The target is a thioredoxin family protein from Actinomycetota, possibly a single domain of it: MVEVTLLTQEHCAFCEQAKEVLGRLSGEYPISVRELDLATPEGQELAWHGGVMFPPGIFVAGVPFSYGRPSEKKLRSELERRLAQREARGEDKR

The starting binder is a nanobody, numbered sequentially along its chain: QLQLVESGGGLVQAGGSMRLSCAASGTISDYVFGWHRQAPGKQRELVARIDGDRTNYDDSVKGRFTISRDNTKNTVYLQMNSLKVEDTAVYYCAAFDKYDRVVSGSFNDYWGQGTQVTVSS

Predicted structure:
């Protein structure tokens, strides 16, 4: 299971697009999505350390991945890369 | 295609002040700007951000650093006061086009080359 953290805020069109993209990807790949509100102290801390300049922020396996307009193509490629690496090492395939 | 060039870094004593500049090759009004820093052996982190007139700061620099912009000079600044040894890092200016007019497959943000800030005790 690959963990994905989505940093969001209210009134954020890109955030809604990111939820839709991650919703589709969760039906295809073993990912666990956690939404975190940028208004919270934890959300702010993660955004600053992850370099998130514009919502949403996307973190894959705890590593900053992207911010702003989501890209399903780039996210799919990253998930496939990580899952292939887990298979090569004999780690959890789900 | 927006090019960013940082300047103003150097050596400064703890408690001192320094102003960084980020000169952009074009109009900056439609961009969100941020100053990031990367200390040796650490991940790069965002410390200050400006979007129009709205500014935000990481807690570690709040009250000490001020981000500002001058649209007529296409320049963004970082005023750093009460500097501490832990502020030692390479500082990078970055811009994000919030209207996402970047060509498909290109970067959605632009980065400078960085300027070194060294705070001595």
């Amino acid at each position: 299971m690959v963990e994905v953290t989505l940093l969001t805020q209210e009134h954020c069109a890109f955030c809604e697009q990111a939820k839709e993209v991650l919703g589709r990807l969760s039906g295809e790949y073993p990912i666990s999505v956690r939404e975190l509100d940028l208004a919270t102290p934890e959300g702010q801390e993660l955004a600053w350390h992850g370099g998130v300049m514009f919502p949403p922020g996307i973190f894959v396996a705890g590593v900053p991945f992207s911010y702003g307009r989501p890209s399903e193509k780039k996210l799919r490629s990253e998930l496939e890369r990580r899952l292939a690496q887990r298979e090569a090492r004999g780690e959890d395939k789900r | 295609q927006l090019q960013l060039v940082e300047s103003g870094g150097g050596l400064v004593q703890a408690g001192g002040s320094m102003r960084l500049s980020c000169a952009a090759s074009g109009t900056i009004s439609d961009y969100v700007f941020g100053w990031h820093r990367q200390a040796p052996g650490k991940q790069r982190e965002l410390v200050a951000r400006i979007d129009g007139d709205r500014t935000n700061y990481d807690d570690s620099v709040k009250g000490r650093f001020t981000i500002s912009r001058d649209n007529t000079k296409n320049t963004v600044y970082l005023q750093m006061n009460s500097l501490k040894v832990e502020d030692t890092a390479v500082y990078y200016c970055a811009a994000f086009d919030k209207y996402d007019r970047v060509v498909s497959g290109s970067f959605n943000d632009y980065w400078g080359q960085g300027t070194q800030v060294t705070v001595s005790s």

All structures and binding outcomes here are computed predictions, not lab measurements.

The first step is D100W, and the complex it forms with the target is predicted to be far looser than with the starting design. The binder's Asp100, in the CDR3 loop, forms a salt bridge with the target's Arg69. Tryptophan removes the charge and adds a bulky ring, and the binder can no longer be placed reliably. Either effect could be responsible. The starting design remains the incumbent, the best so far.

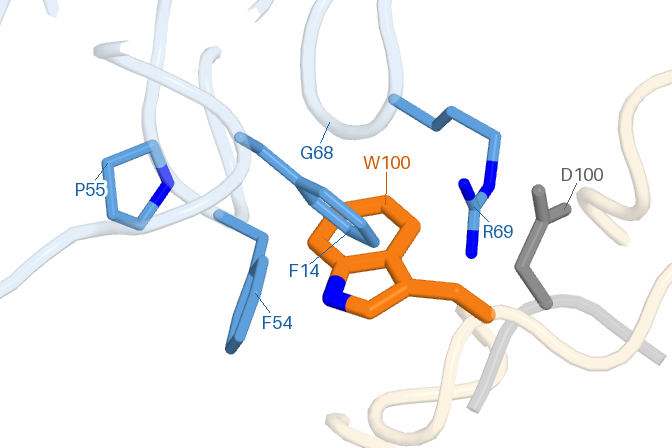
D100W overlaid on the earlier pose, with the old side chain gray, the new one orange, and target residues including Phe14 and Arg69 blue. Each close-up shows one of several predicted models, with close polar atoms joined by dashes; a bond that most other predictions lack is treated as absent in the text.

Judged against the incumbent, the A95Y variant has a firmer predicted hold on the target. In CDR3, Ala95 only grazes the target's Met53, and tyrosine does little more, brushing Met53 and Tyr67. Elsewhere, the binder's Gln43, Glu45 and Phe107 gain contacts with the target's Pro64, His49 and Gly50, respectively, while others go, including a hydrogen bond from binder Asp109 to Tyr67. The larger ring may act indirectly, by adjusting how the binder sits. A95Y is carried forward.

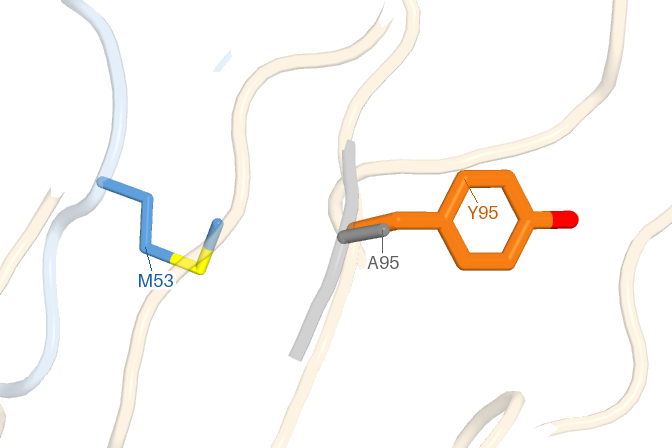
A95Y beside the target's Met53.

The short version for D58R: binding is expected to improve. Asp58, in CDR2, rests against the target's Trp48. Arginine keeps that contact and adds a salt bridge to the target's Glu45 on the same helix. Replacing a negative charge with a positive one plausibly suits this acidic neighbor, and D58R joins A95Y in the incumbent.

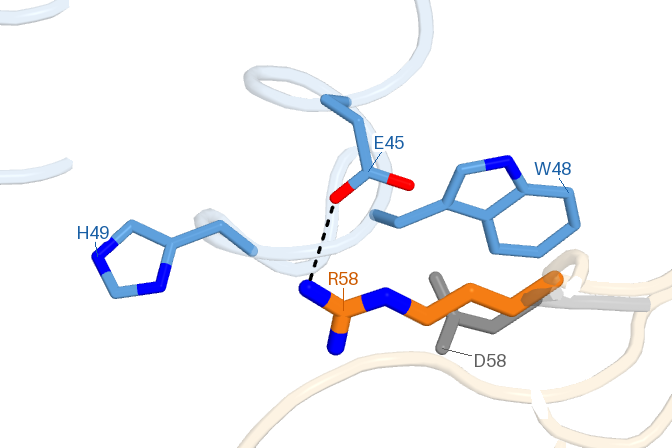
D58R with the target's Glu45, Trp48 and His49.

S106P versus the incumbent is a tie in predicted binding. Ser106, in CDR3, makes a backbone-to-backbone hydrogen bond with the target's Tyr67. Proline, which has no backbone NH to donate, loses that bond, and the binder's Phe107 loses contact with the target's Gly50, Gly51 and Pro64. The contacts don't explain why this costs so little. Serine stays.

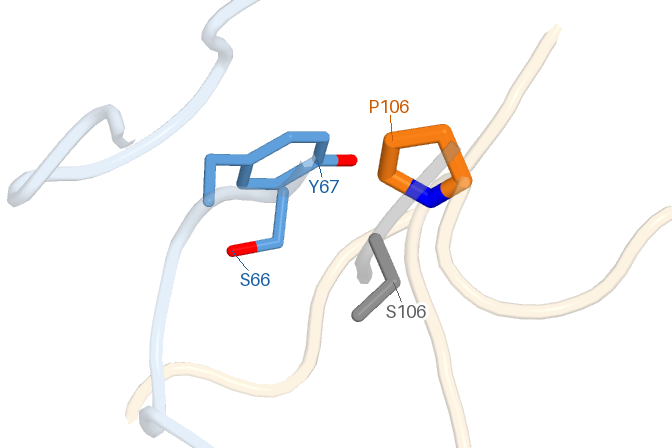
S106P next to the target's Ser66 and Tyr67.

With F96R, the modelled complex is much looser than the incumbent's. The CDR3 residue Phe96 nestles among the target's Phe14, Phe54, Tyr67 and Gly68. Arginine still reaches Phe54 and Tyr67, even hydrogen bonding to the latter's backbone, but gives up Phe14 and Gly68. The binder's His36 and Gln43 lose contacts too, though Val32 gains some. This aromatic patch seems to suit a nonpolar ring far better than a flexible, charged chain, so Phe96 is retained.

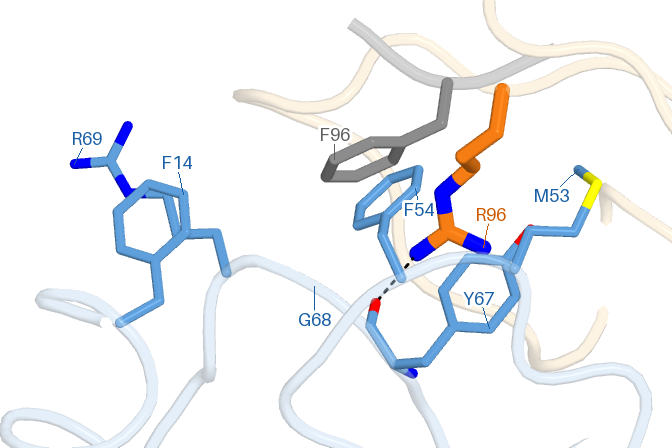
F96R among target residues including Phe14, Phe54, Tyr67 and Gly68.

Set against the incumbent, the V32I variant's computed hold is neither firmer nor looser. Val32, in CDR1, skims the target's Met53 and Phe54, and isoleucine's extra carbon brings it properly against Phe54. Meanwhile, binder Gln43 settles against target His49, and binder Phe107 leaves target Gly50. These small shifts bring no evident gain, and the change is dropped.

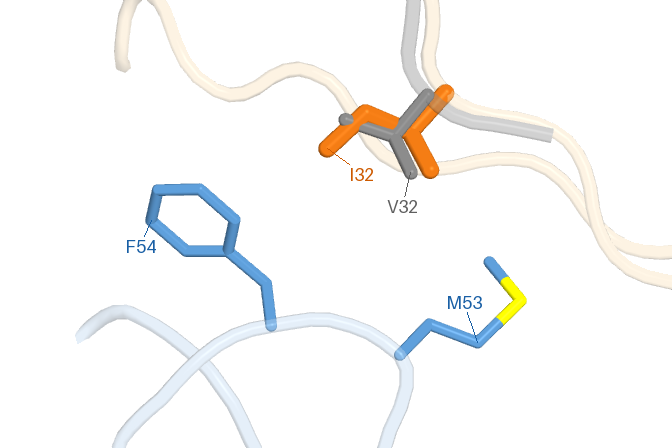
V32I near the target's Met53 and Phe54.

For Y57F, the prediction in brief is no change in binding. This CDR2 position only brushes the target's Trp48, with or without the tyrosine hydroxyl, which suggests that group contributes little. A backbone hydrogen bond appears between binder Gly105 and target Tyr67 without apparent benefit. The incumbent stands.

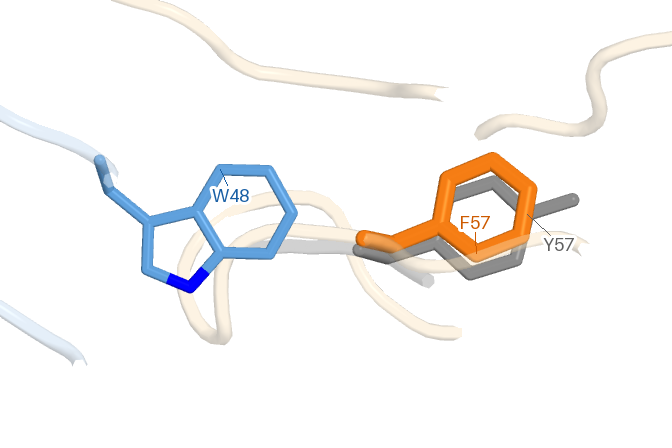
Y57F beside the target's Trp48.

Between Y95L and the incumbent, the advantage in predicted binding goes to the incumbent. Like tyrosine, leucine makes only glancing contact with the target's Met53 and Tyr67. However, binder Asp100 slips off target Phe14, and binder Phe107 off target Gly50 and Gly51. Tyrosine may support the shape of CDR3 better, although S106P lost those same Phe107 contacts at no clear cost. Tyr95 stays.

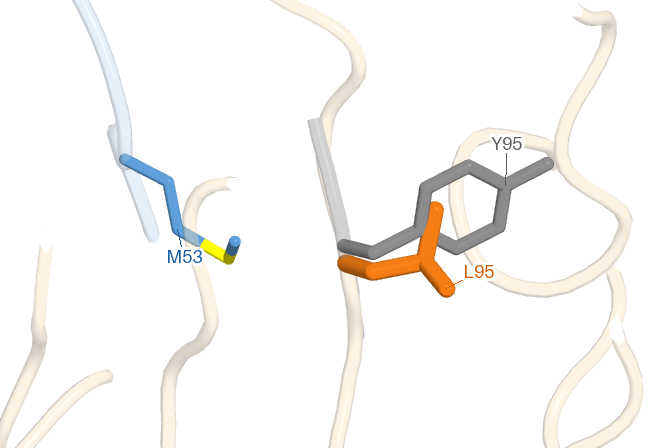
Y95L with the target's Met53.

The binder bearing G34Y is expected to form a far looser complex than the incumbent does. Gly34, in CDR1, lies just within reach of the target's Met53, which the binder's His36, Leu46 and Arg49 already contact. With tyrosine, no dependable binding arrangement emerges. There may be no room for a ring here, and glycine is kept.

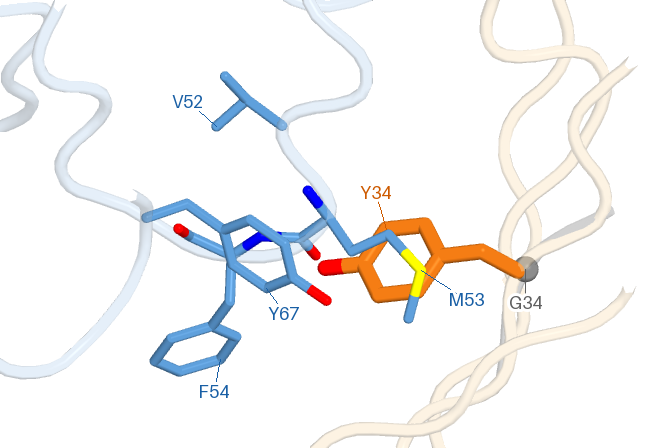
G34Y overlaid on the earlier pose, with the target's Val52, Met53, Phe54 and Tyr67.

Compared with the incumbent, G34I has a much weaker predicted grip. Isoleucine is smaller than tyrosine and would ordinarily be a good hydrophobic partner for the target's Met53. Yet replacing glycine's light touch again leaves the binder's position uncertain, suggesting that a side chain branched near the backbone also crowds this spot. The change is discarded.

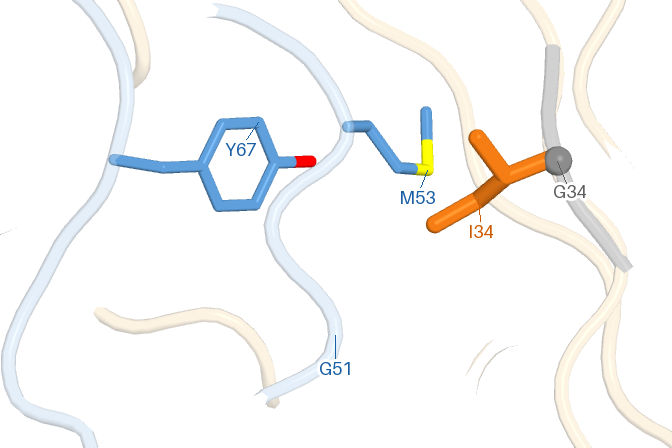
G34I overlaid on the earlier pose, with the target's Gly51, Met53 and Tyr67.

The short version for G34R: far worse predicted binding. Arginine is flexible, but it would bring both bulk and charge to where glycine meets the target's nonpolar Met53. No trustworthy complex results, so that explanation remains an inference. The incumbent is unchanged.

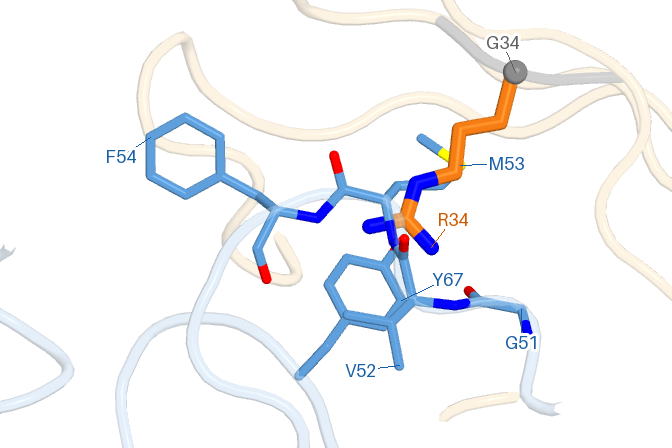
G34R overlaid on the earlier pose, with target residues including Val52, Met53 and Phe54.

S106H and the incumbent come out level in computed binding. Histidine trades serine's backbone hydrogen bond to the target's Tyr67 for contacts with its Ser66 and Lys74. On either side, binder Gly105 and Phe107 form backbone hydrogen bonds with target Tyr67 and Phe65, respectively. CDR3 appears able to pair with this target strand in more than one way. Ser106 stays.

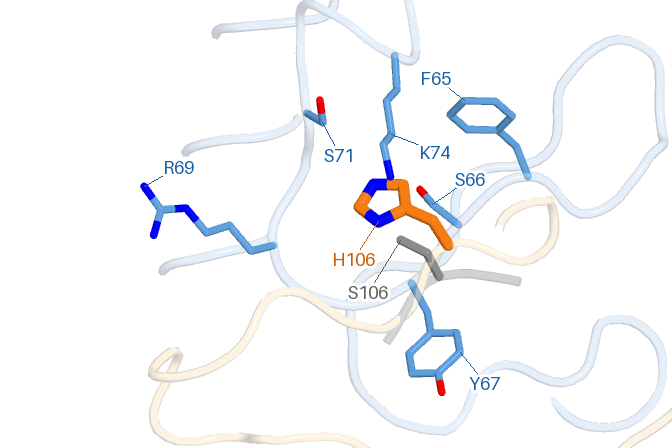
S106H with target residues including Phe65, Ser66, Tyr67 and Lys74.

The complex with R58I is predicted to be about as tight as the incumbent's. Isoleucine still leans on the target's Trp48 but cannot form the salt bridge to target Glu45. The binder's own Glu45 gains a hydrogen bond to target His49, which might compensate. Alternatively, the earlier gain from D58R may owe more to removing aspartate's negative charge than to adding a salt bridge. Arg58 is retained.

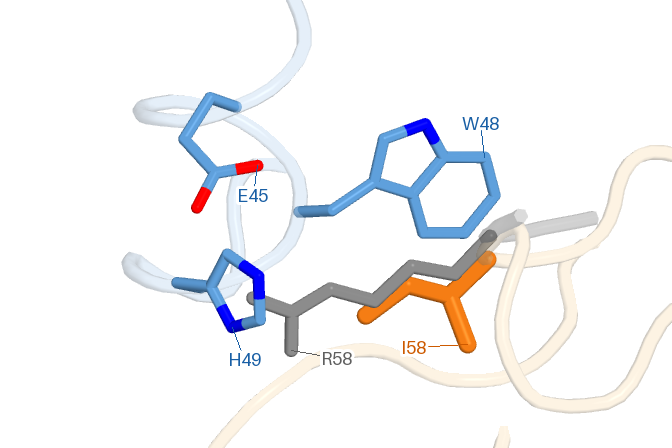
R58I near the target's Glu45, Trp48 and His49.

Judged against the incumbent, the G34F variant's modelled hold is far looser. Where glycine grazed the target's Met53, phenylalanine leaves the binder with no convincing placement. Since it fares like tyrosine while lacking the hydroxyl, size looks a likelier problem than polarity. Gly34 remains.

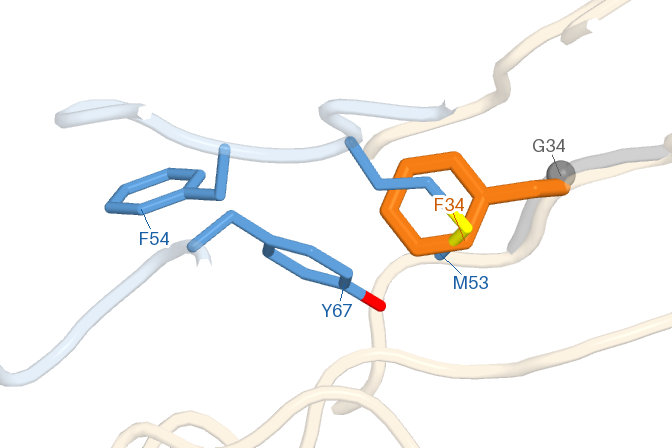
G34F overlaid on the earlier pose, with the target's Met53, Phe54 and Tyr67.

For Y57L, the upshot is no expected change in binding. Leucine, like tyrosine, scarcely meets the target's Trp48, so an aromatic ring seems unnecessary here. Hydrogen bonds appear from binder Glu45 to target His49 and from binder Gly105 to target Tyr67, but yield no clear advantage. The change is not kept.

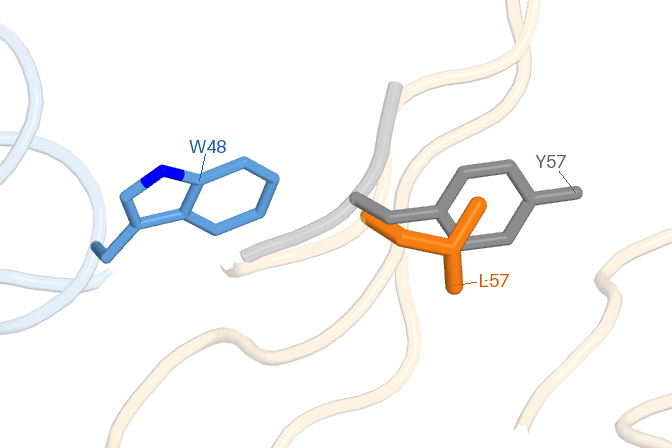
Y57L next to the target's Trp48.

R49L versus the incumbent: predicted binding favors the incumbent by a wide margin. Arg49, in CDR2, lies against the target's Met53 and hydrogen bonds to its backbone. Leucine is shorter and has no side-chain donor, and the variant cannot be docked with confidence. Hydrophobic character alone apparently cannot replace arginine's reach and hydrogen bond, so Arg49 stays.

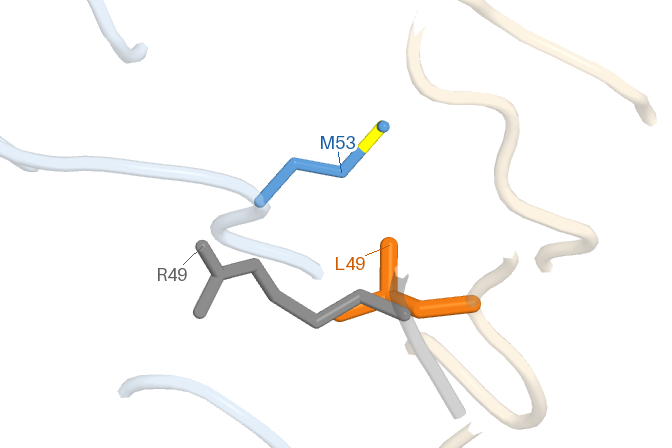
R49L overlaid on the earlier pose, with the target's Met53.

The best design overall carries A95Y and D58R, has a confidently modelled interface, and is predicted to bind far better than the start: QLQLVESGGGLVQAGGSMRLSCAASGTISDYVFGWHRQAPGKQRELVARIDGDRTNYRDSVKGRFTISRDNTKNTVYLQMNSLKVEDTAVYYCAYFDKYDRVVSGSFNDYWGQGTQVTVSS

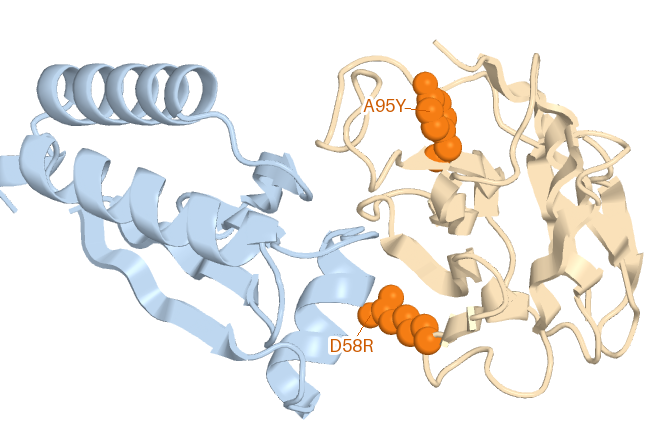
The whole final complex, with the target pale blue, the binder pale orange, and the side chains from A95Y and D58R as orange spheres.

The predictions favor a binder that fits closely around the target's Met53 and covers the aromatic patch beside it. On the binder, that means framework residues His36 and Leu46 against Met53, Arg49 reaching its backbone, and glycine at 34. In CDR3, they favor an aromatic Phe96 against the target's Phe14, Phe54 and Tyr67, an acidic Asp100 facing its Arg69, and tyrosine over alanine or leucine at 95. Binder Phe107 also lies along the target strand from Pro64 to Tyr67, though, like His36 and Leu46, it was never varied.

Near the target's Glu45 and Trp48, binder position 58 does about equally well with arginine or isoleucine, and less well with aspartate. Binder positions 32, 57 and 106 tolerate the changes tried without gaining from them. What the predictions most strongly discourage is adding bulk at 34, putting arginine at 96, or swapping the charged side chains at 49 and 100 for hydrophobic ones.